The target is a prophage antirepressor from Rickettsia hoogstraalii.

Target sequence: MEQNKLVVFGSKKIRRIWHAEEWYFSVVDIVEALTDSPTPRQYWGKVKQREFIDLQLSPIWIQLKLEAADGKKYATDCANTESLFRIIQSIPSPKAEPFKRWLAKVAEPRGTPLKY

Starting nanobody (VHH): DVQLVESGGGSVQAGGSLRLSCAASGKNFPILIMGWFRQAPGKEREGVAAGSFIRGKTYYADSVKGRFTVSLDNAENTVYLQMNSLKPEDTALYYCAALTIEVDDNGEEDFNFYWGQGTQVTVSS

Predicted starting complex, target first:
Amino acid sequence: MEQNKLVVFGSKKIRRIWHAEEWYFSVVDIVEALTDSPTPRQYWGKVKQREFIDLQLSPIWIQLKLEAADGKKYATDCANTESLFRIIQSIPSPKAEPFKRWLAKVAEPRGTPLKY
Amino acid sequence: DVQLVESGGGSVQAGGSLRLSCAASGKNFPILIMGWFRQAPGKEREGVAAGSFIRGKTYYADSVKGRFTVSLDNAENTVYLQMNSLKPEDTALYYCAALTIEVDDNGEEDFNFYWGQGTQVTVSS
Repeated sequence: MEQNKLVVFGSKKIRRIWHAEEWYFSVVDIVEALTDSPTPRQYWGKVKQREFIDLQLSPIWIQLKLEAADGKKYATDCANTESLFRIIQSIPSPKAEPFKRWLAKVAEPRGTPLKY
Repeated sequence: DVQLVESGGGSVQAGGSLRLSCAASGKNFPILIMGWFRQAPGKEREGVAAGSFIRGKTYYADSVKGRFTVSLDNAENTVYLQMNSLKPEDTALYYCAALTIEVDDNGEEDFNFYWGQGTQVTVSS
């Protein structure tokens, strides 16, 4: 039942959750890791706004409940690997290529995570 | 939380027209953008049209330009989609979407995205 729900890129912790037979990652945590923004929720919000008006916003993230620093679970925008590659295109960062390589490693299902 | 209520879907012959509406209700958060997305069976959801409440501008997918018109009613937090010259390719489940802004306790702007339940549009040849 419990999977490792935290992974690390550089010095930044990124939350993830196993959903629909694949890993989904907190988009805001990735934005923080890529940009070092002091306001990553606002950064992500402005990305969504731009993508909405460009009508390039397919429903590539979903709301999943993730644990926050206060120990409570909140609905959080989460995306799988395929969707994250699309999202990163909208986030200019010199860390993008190292991040893509890291993501491929941590998102790889090790066969069947639901083995008995 | 914000609830989106769509109406106006239905069946029509090719060349016909439909008008969709979507009203937002719930918490008193400002709405920045409302728009329409659609999903045909076996396809990804795609953007159709959107309107900005702040800037008053409208945006359209190339496939619907000249046929569809989005309009906004700021007083009612409502978006409309007038769909003319409908084609069988327009057959899809049409979703209303809204982007809101909320200022948290620390003064940080939080952007929240909401989907409606969808309303079916079926265009027969």

The site follows a helical stretch of the target, from R41, Q42, G45, K48 and Q49 to the hydrophobic F52 and I53, and continues into a loop bearing L55, L57, P59 and W61. Numbering runs sequentially along each chain, not by an antibody scheme.

At the start, binder residues I33, F37, A50, A97, L99 and F113 gather around target F52, while D104 and D110 in the binder's CDR3 form salt bridges with target R41. All structures and outcomes here are computed predictions, untested by experiment.

## Candidate 1

Problem: What does E108→Q, in the binder's CDR3, do to the starting design?

Solution: It scores about the same. The glutamate only grazes target R41, while the glutamine hydrogen-bonds to it, perhaps trading charge attraction for a bond of similar worth. The starting design remains the running best.

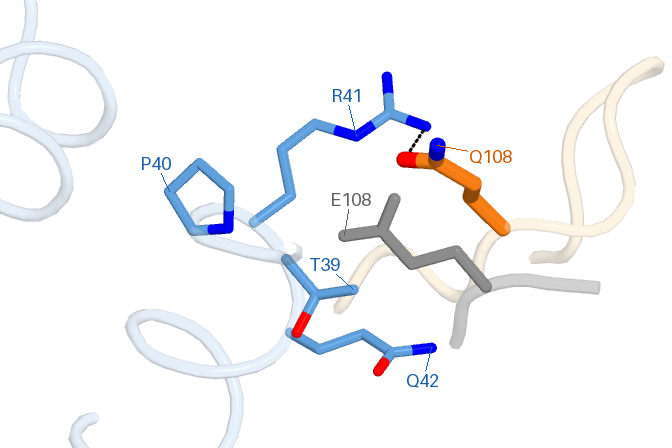
E108→Q beside target R41 and Q42, with the old side chain gray, the new one orange and target residues blue. These views use one predicted model apiece and draw its polar contacts as dashes; the description keeps to bonds found in a majority of the models.

## Candidate 2

Problem: How does the binder fare with S52→D in CDR2 and N106→R in CDR3?

Solution: The modelled interaction gets stronger, making this the running best. Binder position 52 has no stable contact before or after. R106, unlike the asparagine, lies against target Y74, and binder F113 gains contact with target P59. Arginine's flat end suits an aromatic ring, which may outweigh the like charge of nearby target R41, but neither mutation is tested alone.

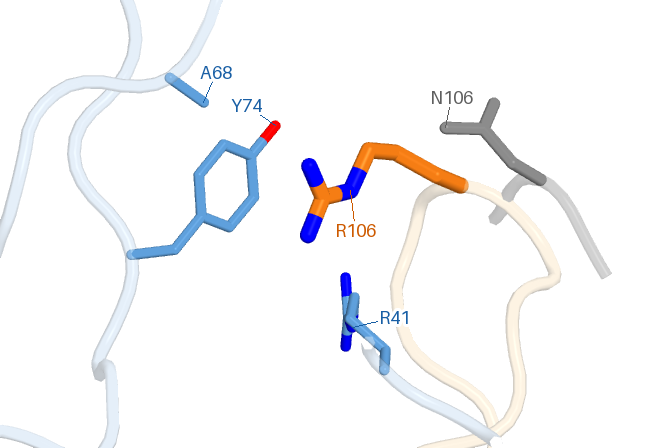
N106→R near target R41, A68 and Y74, with the old binder laid onto the new pose.

## Candidate 3

Problem: What follows from a larger ring in CDR3, F111→W?

Solution: The candidate scores level with the running best and is set aside. Both residues rest on target G45 and make a backbone hydrogen bond to target K48. Tryptophan also reaches target K46 and Q49, and binder F37 meets target L57, yet the extra contact brings no clear gain.

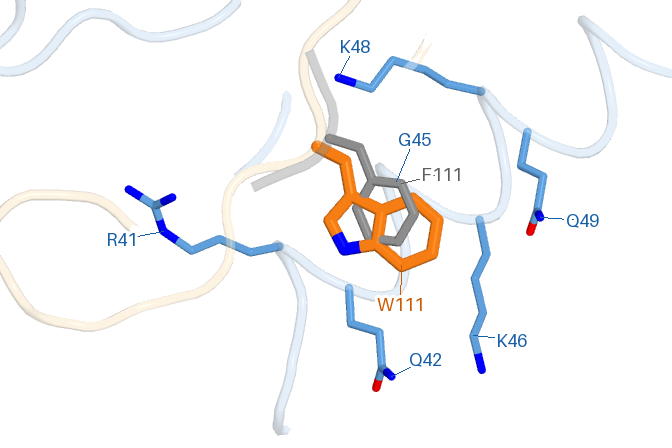
F111→W beside target G45, K46, K48 and Q49.

## Candidate 4

Problem: Suppose CDR3 takes D104→Y, R106→M and E108→D. What happens?

Solution: The modelled interaction gets weaker, so the running best stands. Binder D104 and E108 form salt bridges with target R41, and R106 leans on target Y74, whereas none of their replacements holds a steady contact. Even aspartate, which keeps the charge at 108, may be too short. The lost pairings probably matter, though their shares cannot be separated.

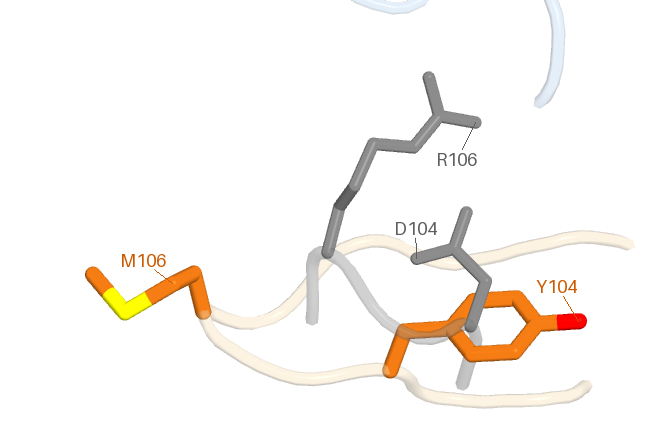
R106→M and D104→Y, with the old binder laid onto the new pose and no target residue near enough to draw.

## Candidate 5

Problem: Where do Y59→W in CDR2 and L99→V in CDR3 leave the design?

Solution: It scores far below the running best and is dropped. Binder Y59 covers target I53, and L99 spans target K48, Q49 and F52, but the variant cannot be placed reliably. Valine may fall short of the helix, tryptophan may crowd it, or both.

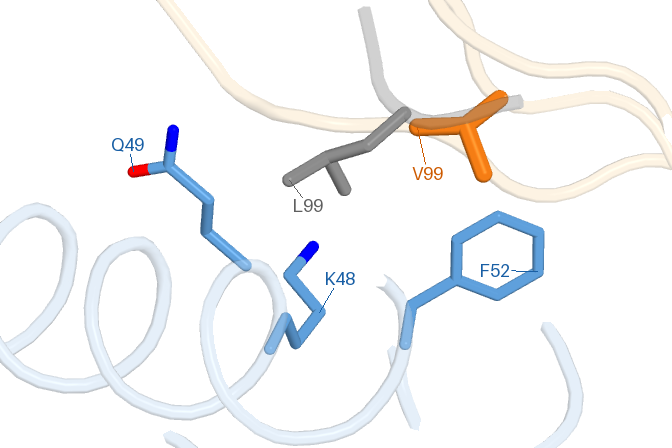
L99→V beside target K48, Q49 and F52.

## Candidate 6

Problem: What if E109→P accompanies F111→W in CDR3?

Solution: The modelled interaction is essentially unchanged, and the running best stays. Binder position 109 only skims the target as either residue, which may explain why a rigid proline is tolerated. W111 keeps the contacts with target G45 and K48 and adds Q42, while binder F113 loses target P59.

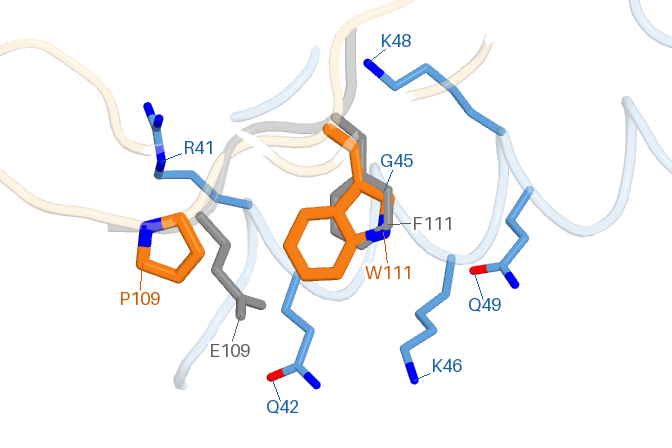
F111→W and E109→P near target R41, Q42, G45 and K48.

## Candidate 7

Problem: How do the CDR3 mutations A98→W and R106→A affect the design?

Solution: The modelled interaction gets much weaker, and neither is kept. No dependable complex emerges. Binder A98 sits just within reach of target F52, where tryptophan may find no room, and alanine at 106 lacks the side chain that meets target Y74. Either could contribute.

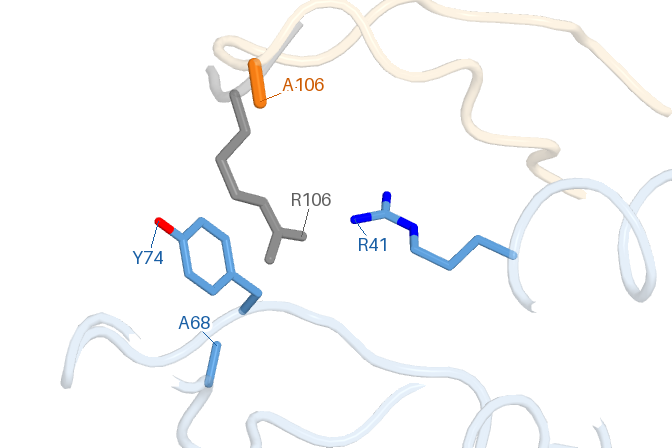
R106→A near target R41, A68 and Y74, with the variant laid onto the earlier design's pose.

## Candidate 8

Problem: What comes of L32→I in CDR1?

Solution: The result is a near tie, so leucine stays. Isoleucine settles against target Q49, which leucine merely brushes. Rearranging the same hydrophobic bulk beside a polar residue seems to matter little.

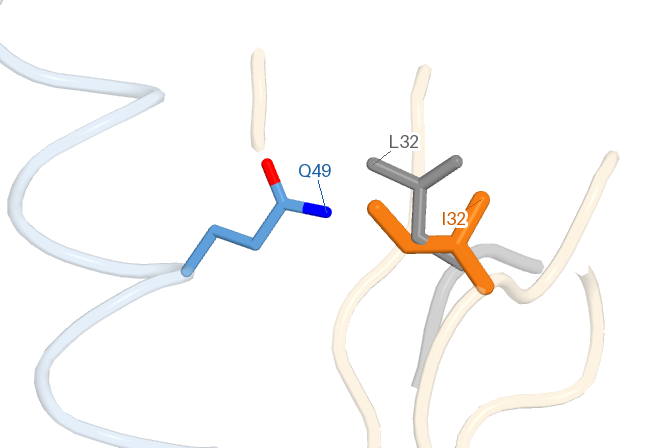
L32→I beside target Q49.

## Candidate 9

Problem: What is the effect of lengthening a CDR3 acid, D105→E?

Solution: This candidate scores on a par with the running best and is not adopted. Aspartate has no lasting target contact, and glutamate only just reaches target Y74. Elsewhere, binder F113 loses its contact with target L57.

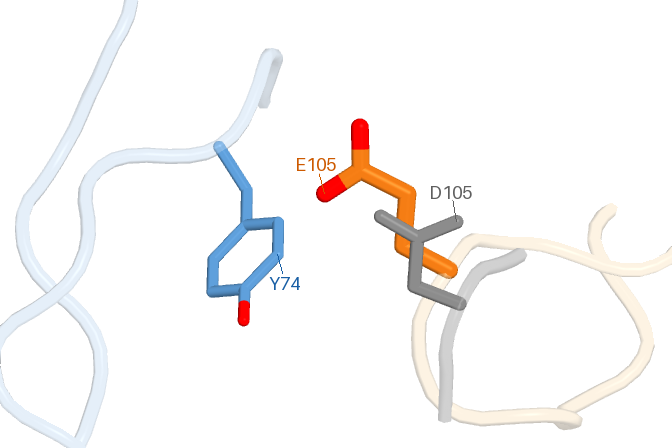
D105→E beside target Y74.

## Candidate 10

Problem: How does I33→V in CDR1 combine with D105→E and F111→W in CDR3?

Solution: Together they score above the running best and replace it. The smaller V33 keeps target F52 and I53 but releases Q49. Binder E105 now rests against target Y74, W111 spreads from target G45 onto Q42, K46 and Q49, and E109 gains a backbone hydrogen bond to target R41. Since D105→E and F111→W are each neutral alone, the gain may come from valine or from the combination.

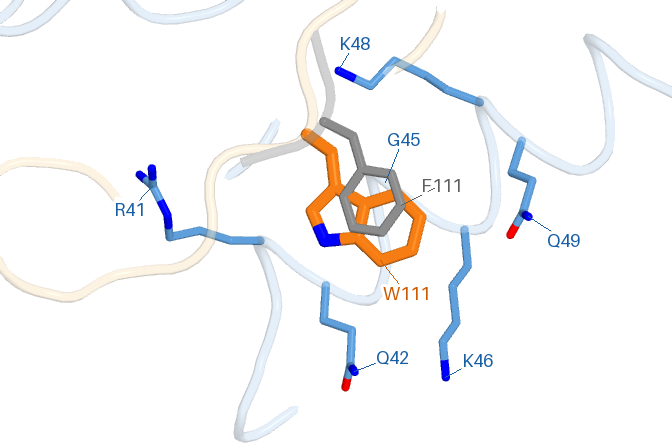
F111→W among target Q42, G45, K46, K48 and Q49.

## Candidate 11

Problem: What happens with L99→R and E108→W, both in CDR3?

Solution: The pair scores far below the running best and is discarded. With no trustworthy placement, the cause is an inference. Arginine puts a positive charge where leucine fits against target K48, Q49 and F52, and tryptophan removes an acid lying against target R41.

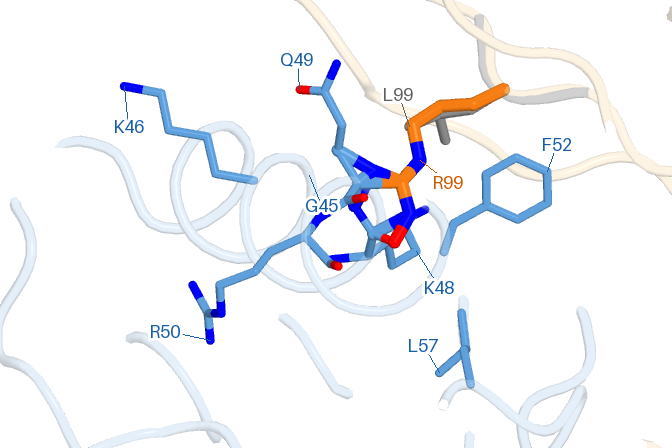
L99→R near target K48, Q49 and F52.

## Candidate 12

Problem: Take V33→G in CDR1 with A98→G and E108→L in CDR3. Which way does the prediction go?

Solution: The modelled interaction gets weaker, and the running best holds. Binder G33 loses target I53 and scarcely reaches F52, while G98 gives up alanine's faint touch on F52. L108 still lies against target R41 but offers no opposite charge. A new salt bridge from binder E44 to target R86 apparently cannot make up for thinner packing and perhaps a looser backbone.

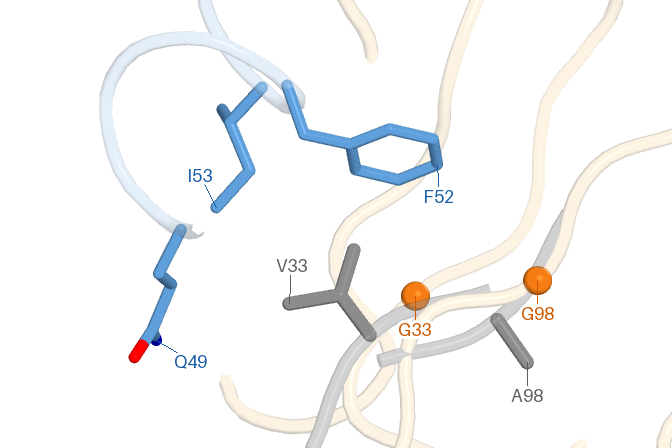
V33→G and A98→G near target Q49, F52 and I53.

## Candidate 13

Problem: What do V33→I and G35→K in CDR1 bring?

Solution: They score far below the running best and are left behind. The variant has no reliable position on the target. Isoleucine at 33 fits in earlier designs, so suspicion falls on the lysine, which puts a long, charged side chain where glycine sits close to the hydrophobic target F52.

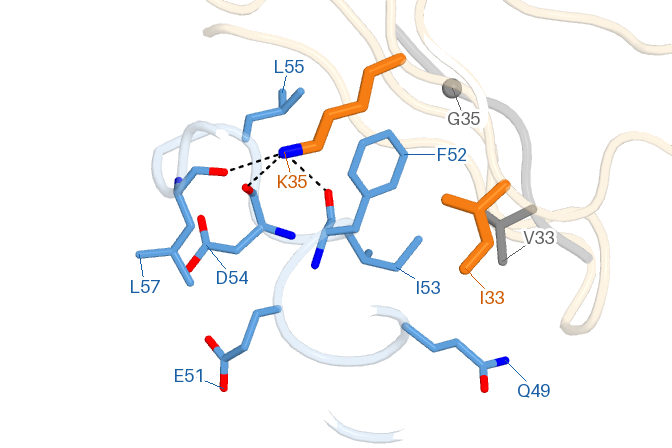
G35→K and V33→I near target Q49, F52, I53 and L55.

## Candidate 14

Problem: How does the design respond to F113→D in CDR3?

Solution: The modelled interaction gets stronger, giving a new running best. Phenylalanine contacts target F52, L57, P59 and W61. Aspartate stays against W61, hydrogen-bonds to it and forms a salt bridge with target K48. Meanwhile binder F37 picks up target L55 and L57, and binder R45 meets target P59. These gains appear to outweigh the like charge of nearby target D77 and binder W111's loss of target K46 and Q49.

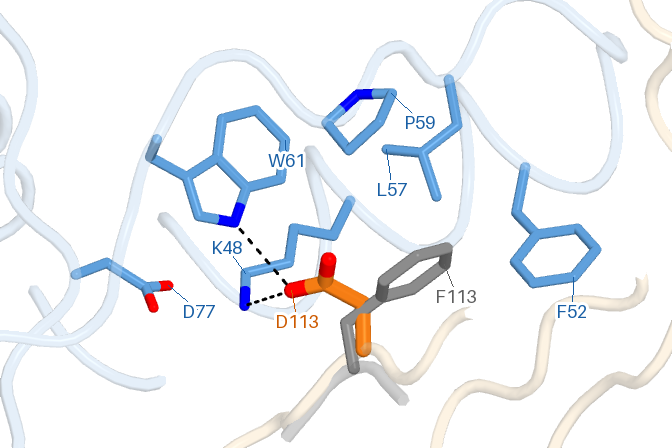
F113→D among target K48, F52, L57, P59, W61 and D77.

## Candidate 15

Problem: What results from one mutation in each CDR: V33→I, Y59→H and R106→Y?

Solution: The candidate scores far below the running best, which is retained. Binder I33 and W111 regain target Q49, but H59 only grazes target I53 and L55, and Y106 finds no steady partner. Binder E105 also leaves target Y74, and W111 leaves Q42. Uncovering target Y74 and I53 is a plausible cause, though no mutation is isolated.

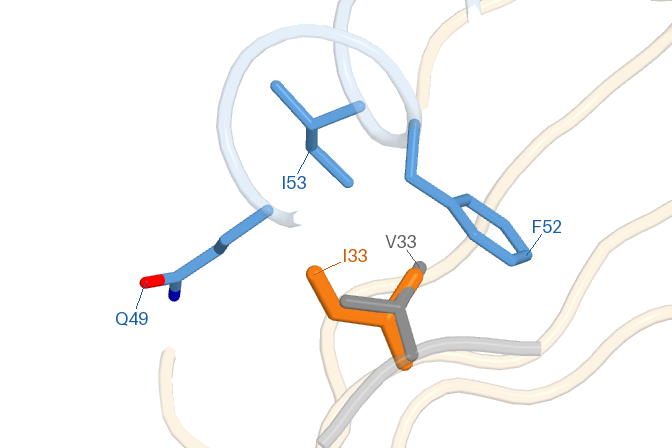
V33→I beside target Q49, F52 and I53.

## Candidate 16

Problem: What does Y59→W in CDR2 do alone?

Solution: The modelled interaction gets weaker, so tyrosine stays. Both rings lie against target I53, and the contacts do not explain the difference. The drop is milder than in candidate 5, suggesting that L99→V contributes there, although the backgrounds differ.

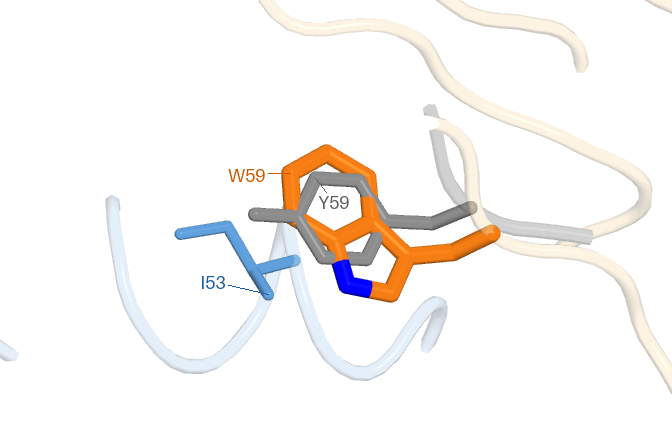
Y59→W beside target I53.

## What the target wants

Candidate 14 is the best design overall, scoring far above the start with a confidently predicted interface. It carries I33→V, S52→D, D105→E, N106→R, F111→W and F113→D.

Final sequence: DVQLVESGGGSVQAGGSLRLSCAASGKNFPILVMGWFRQAPGKEREGVAAGDFIRGKTYYADSVKGRFTVSLDNAENTVYLQMNSLKPEDTALYYCAALTIEVDERGEEDWNDYWGQGTQVTVSS

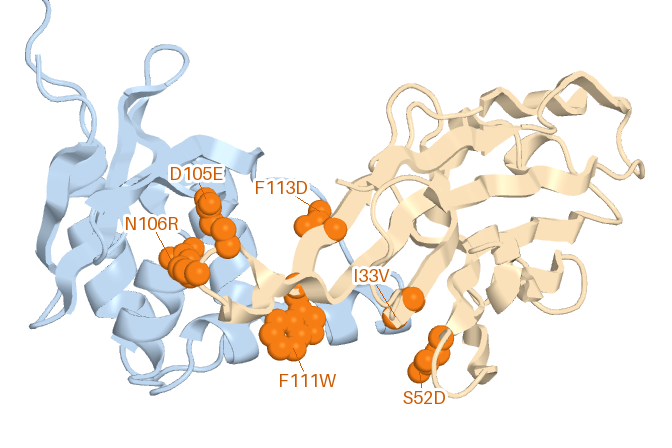
The final complex, with the target pale blue, the binder pale orange and side chains that differ from the start as orange spheres.

The predictions favor a close hydrophobic fit around target F52 and I53, built from binder V33, F37, A50, Y59, A97 and L99. Framework residues F37, R45 and W115 extend that fit over the target's loop, where binder G47 makes a backbone hydrogen bond with target L55.

Along CDR3, they favor acids at 104, 108 and 110 around target R41, although glutamine is tolerated at 108 in the starting design. The long side chains of binder E105 and R106 cover target Y74, and an aromatic ring at 111 lies over target G45. The clearest single preference is aspartate over phenylalanine at 113, paired with target K48 and W61.

The predictions disfavor tryptophan at binder position 59. On the less certain evidence of combined mutations, they also disfavor bulk or charge at 35 and 98, glycine at 33, valine or arginine at 99, and changes that abandon target R41 or Y74.